Reading side-chain changes in a minibinder against a VOC family protein

The target, a VOC family protein from Actinomycetes: MHAGQPPEFLSQFDDTPQHLPQMTATLDRTVGGFPPSFDHDSQHPVPEEAPMPETIEKLTVFDLARPATNQLAQGFFQWCVVAPDLHAKCAELEKVYGPAGFWILENAPLLATTLRGEPIDLRVDMALGYIGDVNIEVISPRPEGDPNLYTEFLDERPAGGFHHLGFQVYDFDAAAADLAAVFGPVEQAGDFSTGGSRFAYFDSRPLTGIYTEILWFDNGTIANMASLRAGNPPSVQGDRP

The starting binder, 66 residues long: MTEEERRRVAAAFRELVADIPRLREARPQIAQYFEEKGGELSPDAQLFILGQLAIIRELERGFDAQ

Here is the predicted structure of the unmutated complex.
């Protein structure tokens, strides 16, 4: 055991075994469309380090987030801010973090959506961008949709704010079952795009202060995210009916 | 997970939660949850939650700097 495991030990996540690419390294040769491995290490600089050898002397956030053998631990993909004014919030974020190359999806293609098991008409505007290898999302719920997690959030916090972390998973149903055992039943779920990409939200607020989202991407979504990260936002998506 | 590893993880939960401003009011309840129920979480679930907390801390620091 490391003597001197004070709070700074965690805040020093530069003890550098690795960047969060380990969260997705074993992605999905068994489910079509799951994203490629992050063994390309093009992500944020990893605090130095020894990889997780059997002789572990320190824990870093990257060690703590890295999957040992489970379905929960996939790549940290995304963080999301919910806001009443999509464009204003995007500008705010770029002022802090630099250009994100936001791809704007008005009336985004969220389909087959549920809130706490009940079908809803989930209508949002969405912006997706990248700061380095981290996907940044802004969501603004549209007034013509049904009540949903984002409207509940804005009812409580009208200025908006940090809403969730999103994690790509290799086995969506298994990950959902594991998270349900920890955080309780799925709160909001649906499909993204016509290609069958899936998402689900879990109420992790009692433990983390925010929601947790898992995502499974089909090949079309994977390609769109790669283009976006490379600075080439996809050209067009159709509006929903 | 060894007993030493479990103890180290529980300490990490306590320290991280104390260092996240948005959790300031909820710290006692969250700490109590991990003390009472943390052992019922699988090792991988514990590590997943710790990783999330560390990510939240870093992001919240950047966001609050606006």
């Amino acid at each position: 055991m490391h003597a001197g495991q004070p709070p700074e030990f965690l805040s020093q996540f530069d003890d550098t075994p690795q960047h969060l690419p380990q969260m997705t390294a074993t992605l999905d040769r068994t489910v079509g469309g799951f994203p490629p491995s992050f063994d390309h290490d093009s992500q944020h600089p990893v605090p130095e380090e020894a990889p997780m050898p059997e002789t572990i002397e320190k824990l870093t956030v990257f060690d703590l987030a890295r999957p040992a053998t489970n379905q929960l631990a996939q790549g940290f993909f995304q963080w999301c801010v919910v806001a009443p004014d999509l464009h204003a919030k995007c500008a705010e974020l770029e002022k802090v973090y630099g250009p994100a190359g936001f791809w704007i999806l008005e009336n985004a293609p969220l389909l087959a959506t549920t809130l706490r098991g009940e079908p809803i008409d989930l209508r949002v505007d969405m912006a997706l961008g990248y700061i380095g290898d981290v996907n940044i999302e802004v969501i603004s719920p549209r007034p013509e949709g049904d009540p949903n997690l984002y409207t509940e959030f804005l009812d409580e916090r009208p200025a908006g704010g940090f809403h969730h972390l999103g994690f790509q998973v290799y086995d969506f149903d298994a990950a959902a079952a594991d998270l349900a055992a920890v955080f309780g039943p799925v709160e909001q779920a649906g499909d993204f795009s016509t290609g069958g990409s899936r998402f689900a939200y879990f109420d992790s607020r009692p433990l983390t202060g925010i929601y947790t989202e898992i995502l499974w991407f089909d090949n079309g979504t994977i390609a769109n995210m790669a283009s976006l990260r490379a600075g080439n936002p996809p050209s067009v998506q159709g509006d929903r009916p | 997970m060894t007993e030493e590893e479990r103890r180290r993880v529980a300490a990490a939960f306590r320290e991280l939660v104390a260092d996240i401003p948005r959790l300031r009011e909820a710290r006692p309840q969250i700490a109590q949850y991990f003390e009472e129920k943390g052992g019922e979480l699988s090792p991988d679930a514990q590590l997943f939650i710790l990783g999330q907390l560390a990510i939240i801390r870093e992001l919240e620091r950047g966001f609050d700097a606006q």

The site is largely hydrophobic. The binder's third helix lies across target strand residues Phe162, Leu165, Phe167 and Thr212, with target helix residues Leu179, Val182 and Phe183 to one side. Its second helix meets the target loop from Leu207 to Ile210. Every structure and binding outcome here is computed, and none is measured. Each mutant is built on the incumbent, the best design so far, and compared with it.

How does predicted affinity change with L47I/Q52H/R57H? It falls sharply. In the starting binder, all three positions lie on helix 3. Gln52 rests against target Leu165 and Phe167 and hydrogen-bonds to Thr212, while Leu47 only grazes target Leu64 and Arg57 has no lasting contact. The mutant cannot be placed reliably. A rigid histidine ring may fail to reproduce glutamine's hydrogen bond, though the other substitutions could contribute.

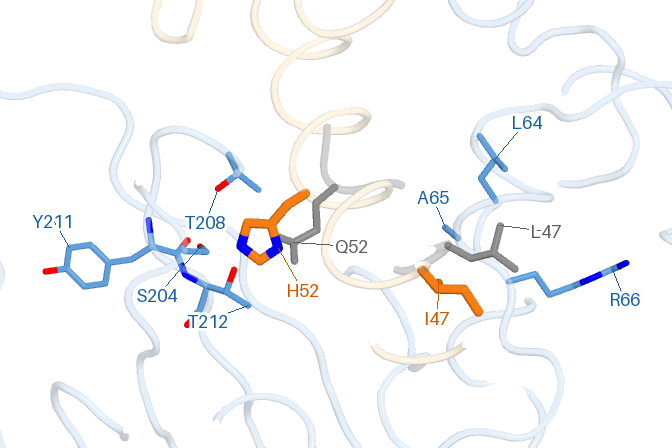
Q52H and L47I on the incumbent's pose near target Leu64, Thr208 and Thr212, with old side chains gray, new ones orange and target residues blue. Throughout, dashed lines are the polar contacts of just the one model drawn; only those that persist from model to model count as bonds in the text.

Is S42P/L47Y predicted to improve binding, or is it a liability? It is a liability in the model. Binder Ser42, in the loop before helix 3, has no stable contact, and Leu47 has just its light touch on target Leu64. Proline restricts the backbone and tyrosine adds bulk, but with no dependable pose for the mutant, contacts cannot explain the decline.

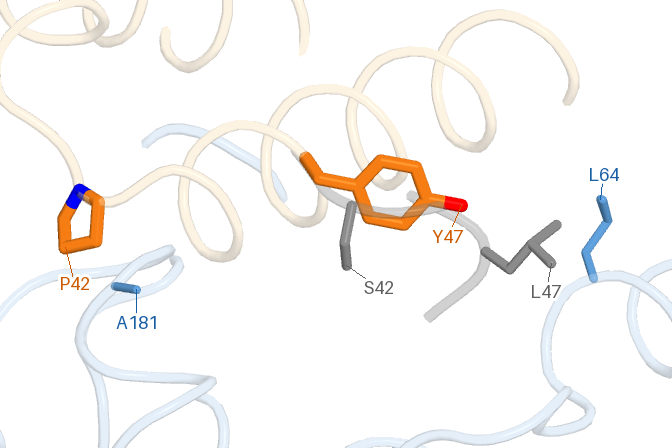
L47Y and S42P on the incumbent's pose, with target Leu64 and Ala181.

Relative to the incumbent, would E35D/G38I/S42P be expected to raise or lower binding? Raise it, most likely, and this mutant becomes the incumbent. Binder positions 35 and 38 on helix 2 and 42 in the loop make no persistent target contact before or after. The pose shifts, and binder Leu50 leaves target Leu64. Replacing a flexible glycine and adding a proline may stiffen the turn between the helices, but that is an inference. Evidently Pro42 is acceptable in this company.

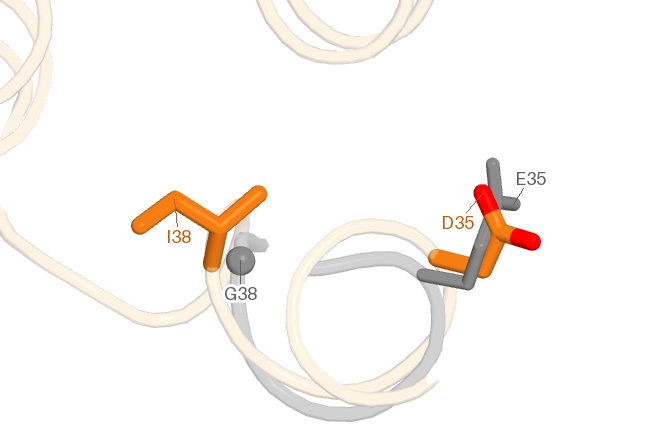
G38I and E35D, with the old binder overlaid on the new pose and no target residue near enough to draw.

What does E15Y/Y33Q/R61K do to predicted affinity? It lowers it. Binder Tyr33 on helix 2 lies against target Leu207, whereas Gln33 finds no regular partner, and the binder adopts a different pose. Lys61 on helix 3 also loses arginine's faint touch on target His19, and position 15 on helix 1 makes no firm contact either way. Trading an aromatic face for a polar amide beside a leucine is a plausible cause.

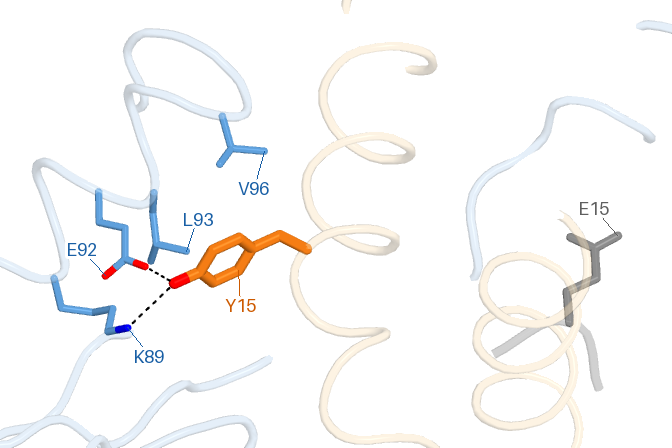
E15Y, with the old binder overlaid on the new pose, and target Lys89, Glu92, Leu93 and Val96.

Does I55R/D64E help modelled binding or harm it? It harms it severely. Binder Ile55 on helix 3 nestles among target Phe76, Leu165 and Phe167, while Asp64, near the helix's end, holds no contact. No trustworthy pose emerges for the mutant. Arginine would bring a long, charged side chain into an oily patch, which looks more costly than lengthening an acid outside the interface.

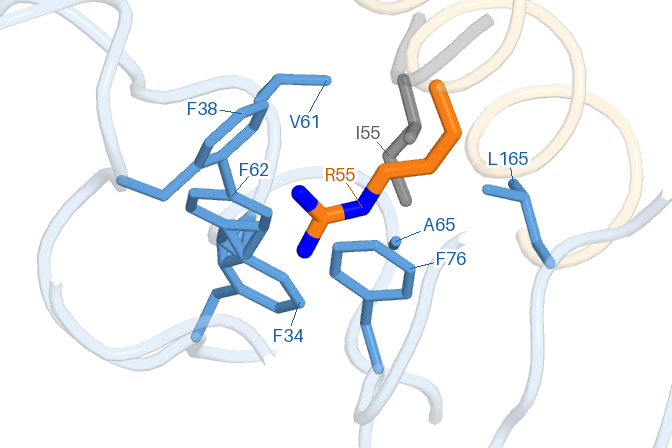
I55R on the incumbent's pose, with target residues including Val61, Phe62, Phe76 and Leu165.

Should Q46L/L47Y be expected to strengthen or weaken binding? Strengthen it, by a wide margin, so it takes over as the incumbent. Neither new side chain, early in helix 3, touches the target consistently, and the marginal contact of binder Leu47 with target Leu64 disappears. The gains lie on helix 2 as the pose adjusts: binder Arg22 meets target Phe162, Ile30 meets Leu207, and Tyr33 meets Pro206. The pair may therefore act through how the helices sit. Tyr47 also appears in the poorer S42P/L47Y mutant, so its value may depend on its neighbors.

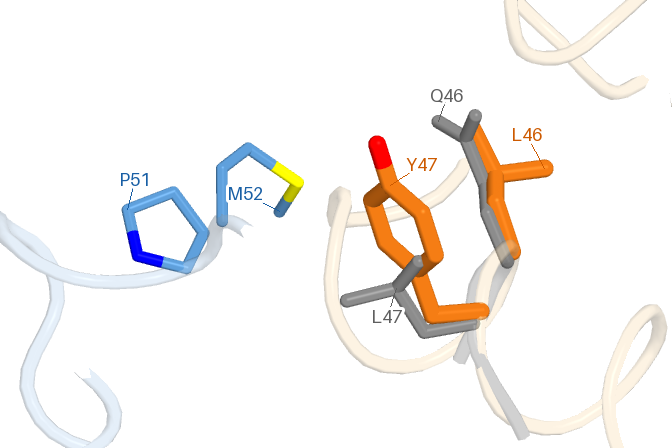
L47Y and Q46L, with the old binder overlaid on the new pose, and target Pro51 and Met52.

How does predicted affinity respond to L23H/A45R? It drops steeply. On helix 2, binder Leu23 leans on target Thr208; His23 instead hydrogen-bonds to that residue's backbone and touches Gly209. On helix 3, Ala45 contacts target Phe62; Arg45 instead reaches Val182 and forms a salt bridge with Asp178. The binder shifts, bringing its Gln52 against target Thr208. The new polar bonds look attractive, but may not repay the cost of shedding water and displacing nonpolar packing.

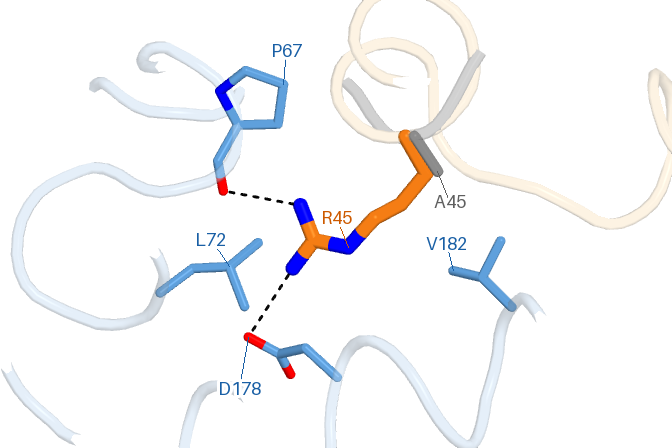
A45R, with the old binder overlaid on the new pose, and target Pro67, Leu72, Asp178 and Val182.

In the model, is Y47R/F48L an asset or a liability? A serious liability. Binder Phe48 on helix 3 is surrounded by target Phe62, Phe167, Leu179, Phe183 and Thr212. In the shifted pose, Leu48 keeps only Phe167, and Arg47 merely brushes target Met52. Leucine is hydrophobic but probably too small to span this pocket, although the loss of Tyr47 may matter too.

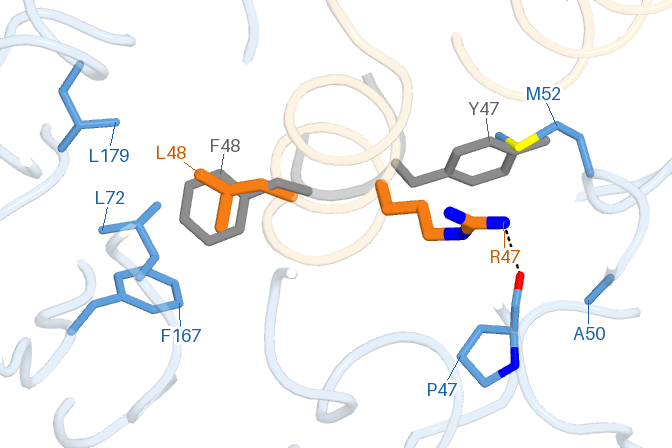
F48L and Y47R, with the old binder overlaid on the new pose, and target residues including Met52, Phe167 and Leu179.

Would I55V/E58Q be expected to raise or lower binding against the incumbent? Lower it considerably. Binder Val55 keeps isoleucine's partners, target Phe76 and Leu165, and position 58, a turn further along helix 3, has no settled contact as either residue. The pose moves, but the contacts do not account for so large a fall. Valine, one carbon smaller, may fill the space less snugly, or the charge of Glu58 may count.

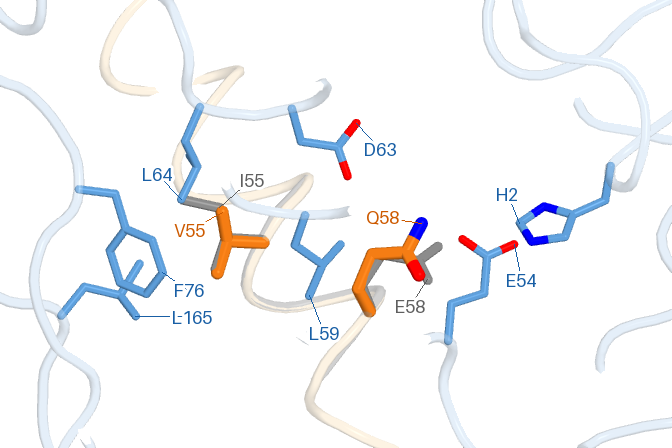
I55V and E58Q, with the old binder overlaid on the new pose, and target residues including Leu64, Phe76 and Leu165.

What change in predicted affinity follows D44L/I56H? A large fall. Binder Asp44, at the start of helix 3, touches target Phe62, and Ile56 fits against target Phe162, Leu165 and Ile210. The mutant has no convincing pose. A polar imidazole seems poorly suited to those three nonpolar partners, and leucine at 44 also removes an acid of the kind that often stabilizes a helix's first turn.

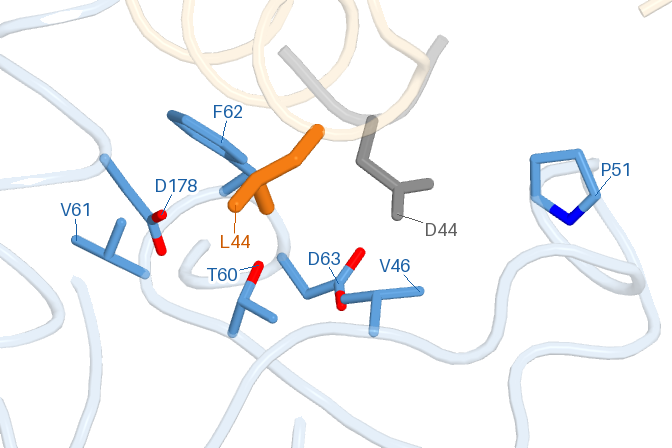
D44L on the incumbent's pose, with target residues including Val61, Phe62 and Asp63.

Is I38G/Y47L predicted to help or hinder binding? It hinders it greatly. Both substitutions restore starting residues. Binder position 38 remains out of contact, while Leu47 now packs against target Leu64 and, as the pose shifts, binder Ile55 picks up target Phe167. These added contacts do not explain the loss. Ile38, Tyr47 or both seem to support the incumbent indirectly, perhaps through its fold.

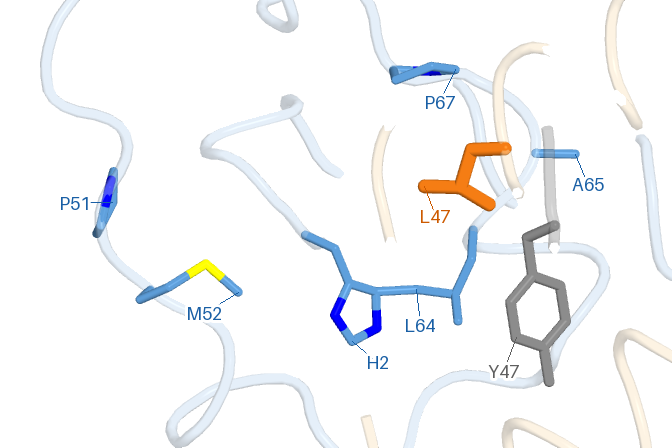
Y47L, with target residues including Met52, Leu64, Ala65 and Pro67.

Compared with the incumbent, is E5R/D44E/A45L likely to bind more or less tightly? Much less tightly, by prediction. Binder position 5 on helix 1 stays clear of the target. Asp44 and Ala45 both touch target Phe62, but Glu44 has no steady partner and Leu45 lies against target Leu72, Asp178 and Val182. The binder moves, and its Tyr33 hydrogen-bonds to the backbone of target Val182. Like arginine earlier, leucine at 45 accompanies a departure from Phe62, suggesting that bulk here pushes the helix out of place.

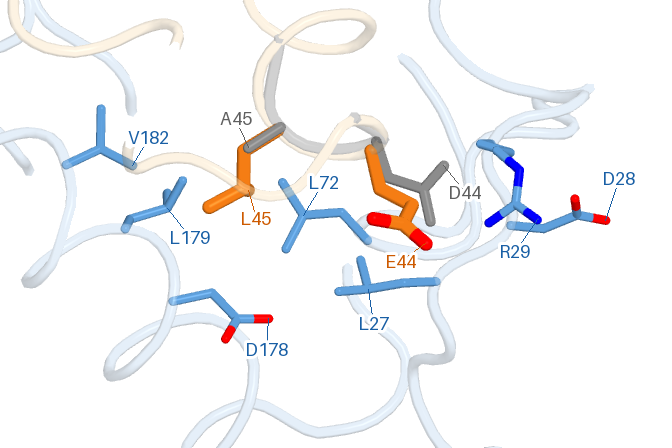
A45L and D44E, with the old binder overlaid on the new pose, and target residues including Leu72, Asp178 and Val182.

How does L41F/D44G affect predicted affinity? It holds about steady, and the incumbent stays. In the binder's loop, Phe41 keeps leucine's contact with target Val182 and extends to Leu207. Gly44 gives up target Phe62, while a shift in pose brings binder Ala45 against target Val182. Either both substitutions are tolerated or the larger ring offsets a loss at 44.

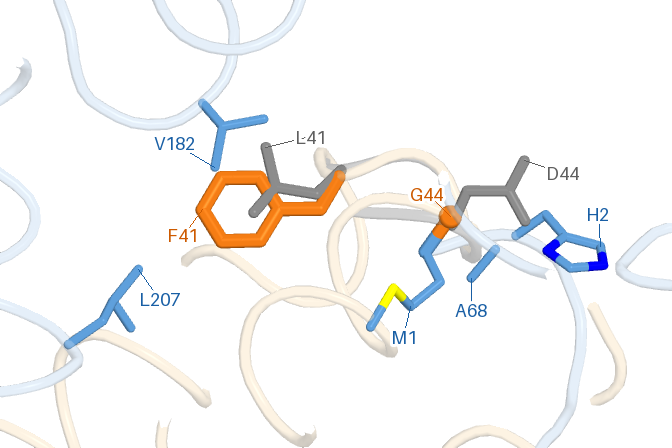
D44G and L41F, with the old binder overlaid on the new pose, and target residues including Ala68, Val182 and Leu207.

Does I30F/Y33M improve computed binding, or is it a liability? It is a major liability. On helix 2, Phe30 adds target Pro206 to isoleucine's contact with Leu207, and Met33 touches both, as tyrosine does. However, the pose shifts: binder Phe34 loses target Leu207, while Gln52 gains target Thr208. The bulkier ring or the more flexible methionine may upset a close fit around this loop, even though both are hydrophobic.

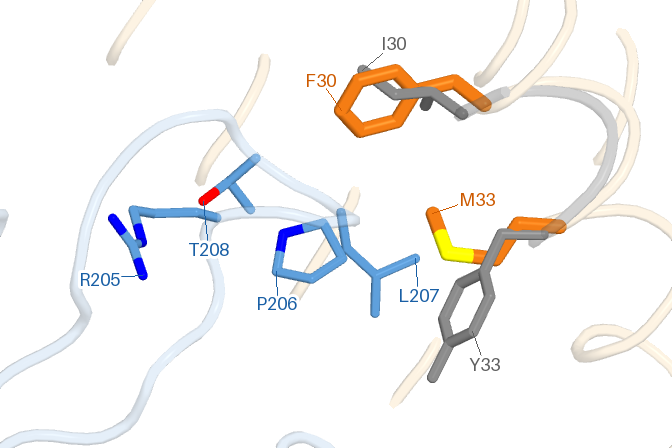
I30F and Y33M, with the old binder overlaid on the new pose, and target Arg205, Pro206, Leu207 and Thr208.

Relative to the incumbent, would L53V/I56T be expected to raise or lower binding? Lower it, and by a lot. On helix 3, binder Leu53 covers target Thr208, and Ile56 sits against target Phe162, Leu165 and Ile210. The mutant's placement is too uncertain to assign contacts. Both replacements are smaller, and threonine adds a hydroxyl. Together with the histidine mutant, this suggests that position 56 prefers a fully nonpolar side chain, though neither tests it alone.

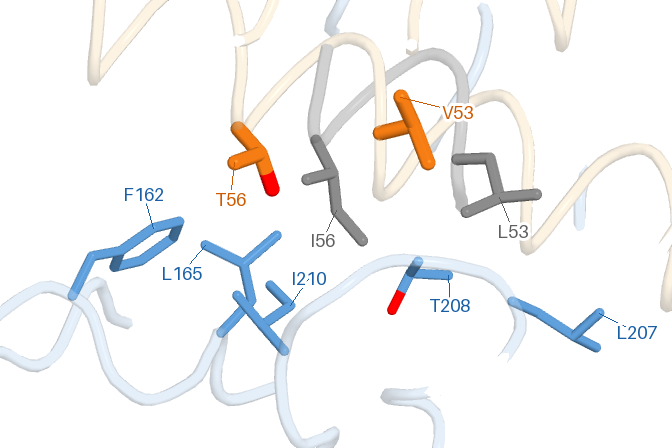
I56T and L53V, with target Phe162, Leu165, Leu207, Thr208 and Ile210.

Which way does predicted affinity move with R8E/A31N? It rises, and the mutant replaces the incumbent. Binder position 8 on helix 1 and position 31 on helix 2 make no sustained target contact before or after. The pose shifts, and the binder becomes more negatively charged, but direct contacts offer no explanation for the gain.

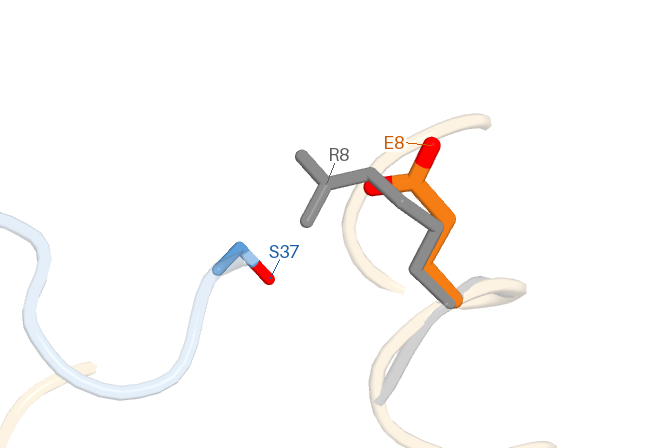
R8E, with the old binder overlaid on the new pose, and target Ser37.

The best design overall carries R8E/A31N/E35D/G38I/S42P/Q46L/L47Y. Its interface is modelled with confidence, and it is predicted to bind far better than the start.

Its sequence is: MTEEERREVAAAFRELVADIPRLREARPQINQYFDEKIGELPPDALYFILGQLAIIRELERGFDAQ

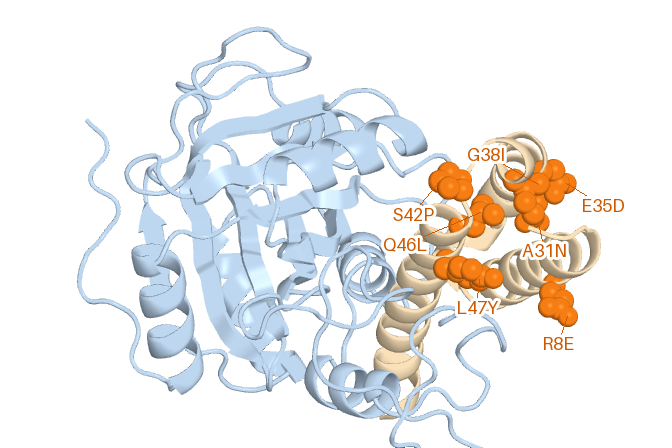
The final complex, with the target pale blue, the binder pale orange and side chains that differ from the start as orange spheres.

The predictions favor a binder that keeps its hydrophobic core contacts on helix 3. Position 48 suits a large aromatic, Phe, against target Phe167, Leu179, Phe183 and Thr212. Positions 55 and 56 suit full-sized aliphatic residues, with Ile55 on target Phe76 and Leu165, and Ile56 on target Phe162 and Ile210. Between them, binder Gln52 supplies an amide for the hydrogen bond to target Thr212. Binder Ile30, Tyr33 and Phe34 enclose target Leu207, and binder Leu23 and Leu53 cover target Thr208. In the final model, binder Leu59 also packs against target Leu20, Trp79 and Phe162, and binder Asp44 forms a salt bridge with target Arg66, although position 44 accepts glycine alongside Phe41.

The predictions discourage shrinking these hydrophobic side chains, making them polar or charged, or enlarging binder Ala45, even when new contacts appear. Since every mutant combines substitutions, these preferences remain inferences. None of the seven retained substitutions makes a steady target contact, so the modelled gains favor preserving the contact face while varying the positions around it.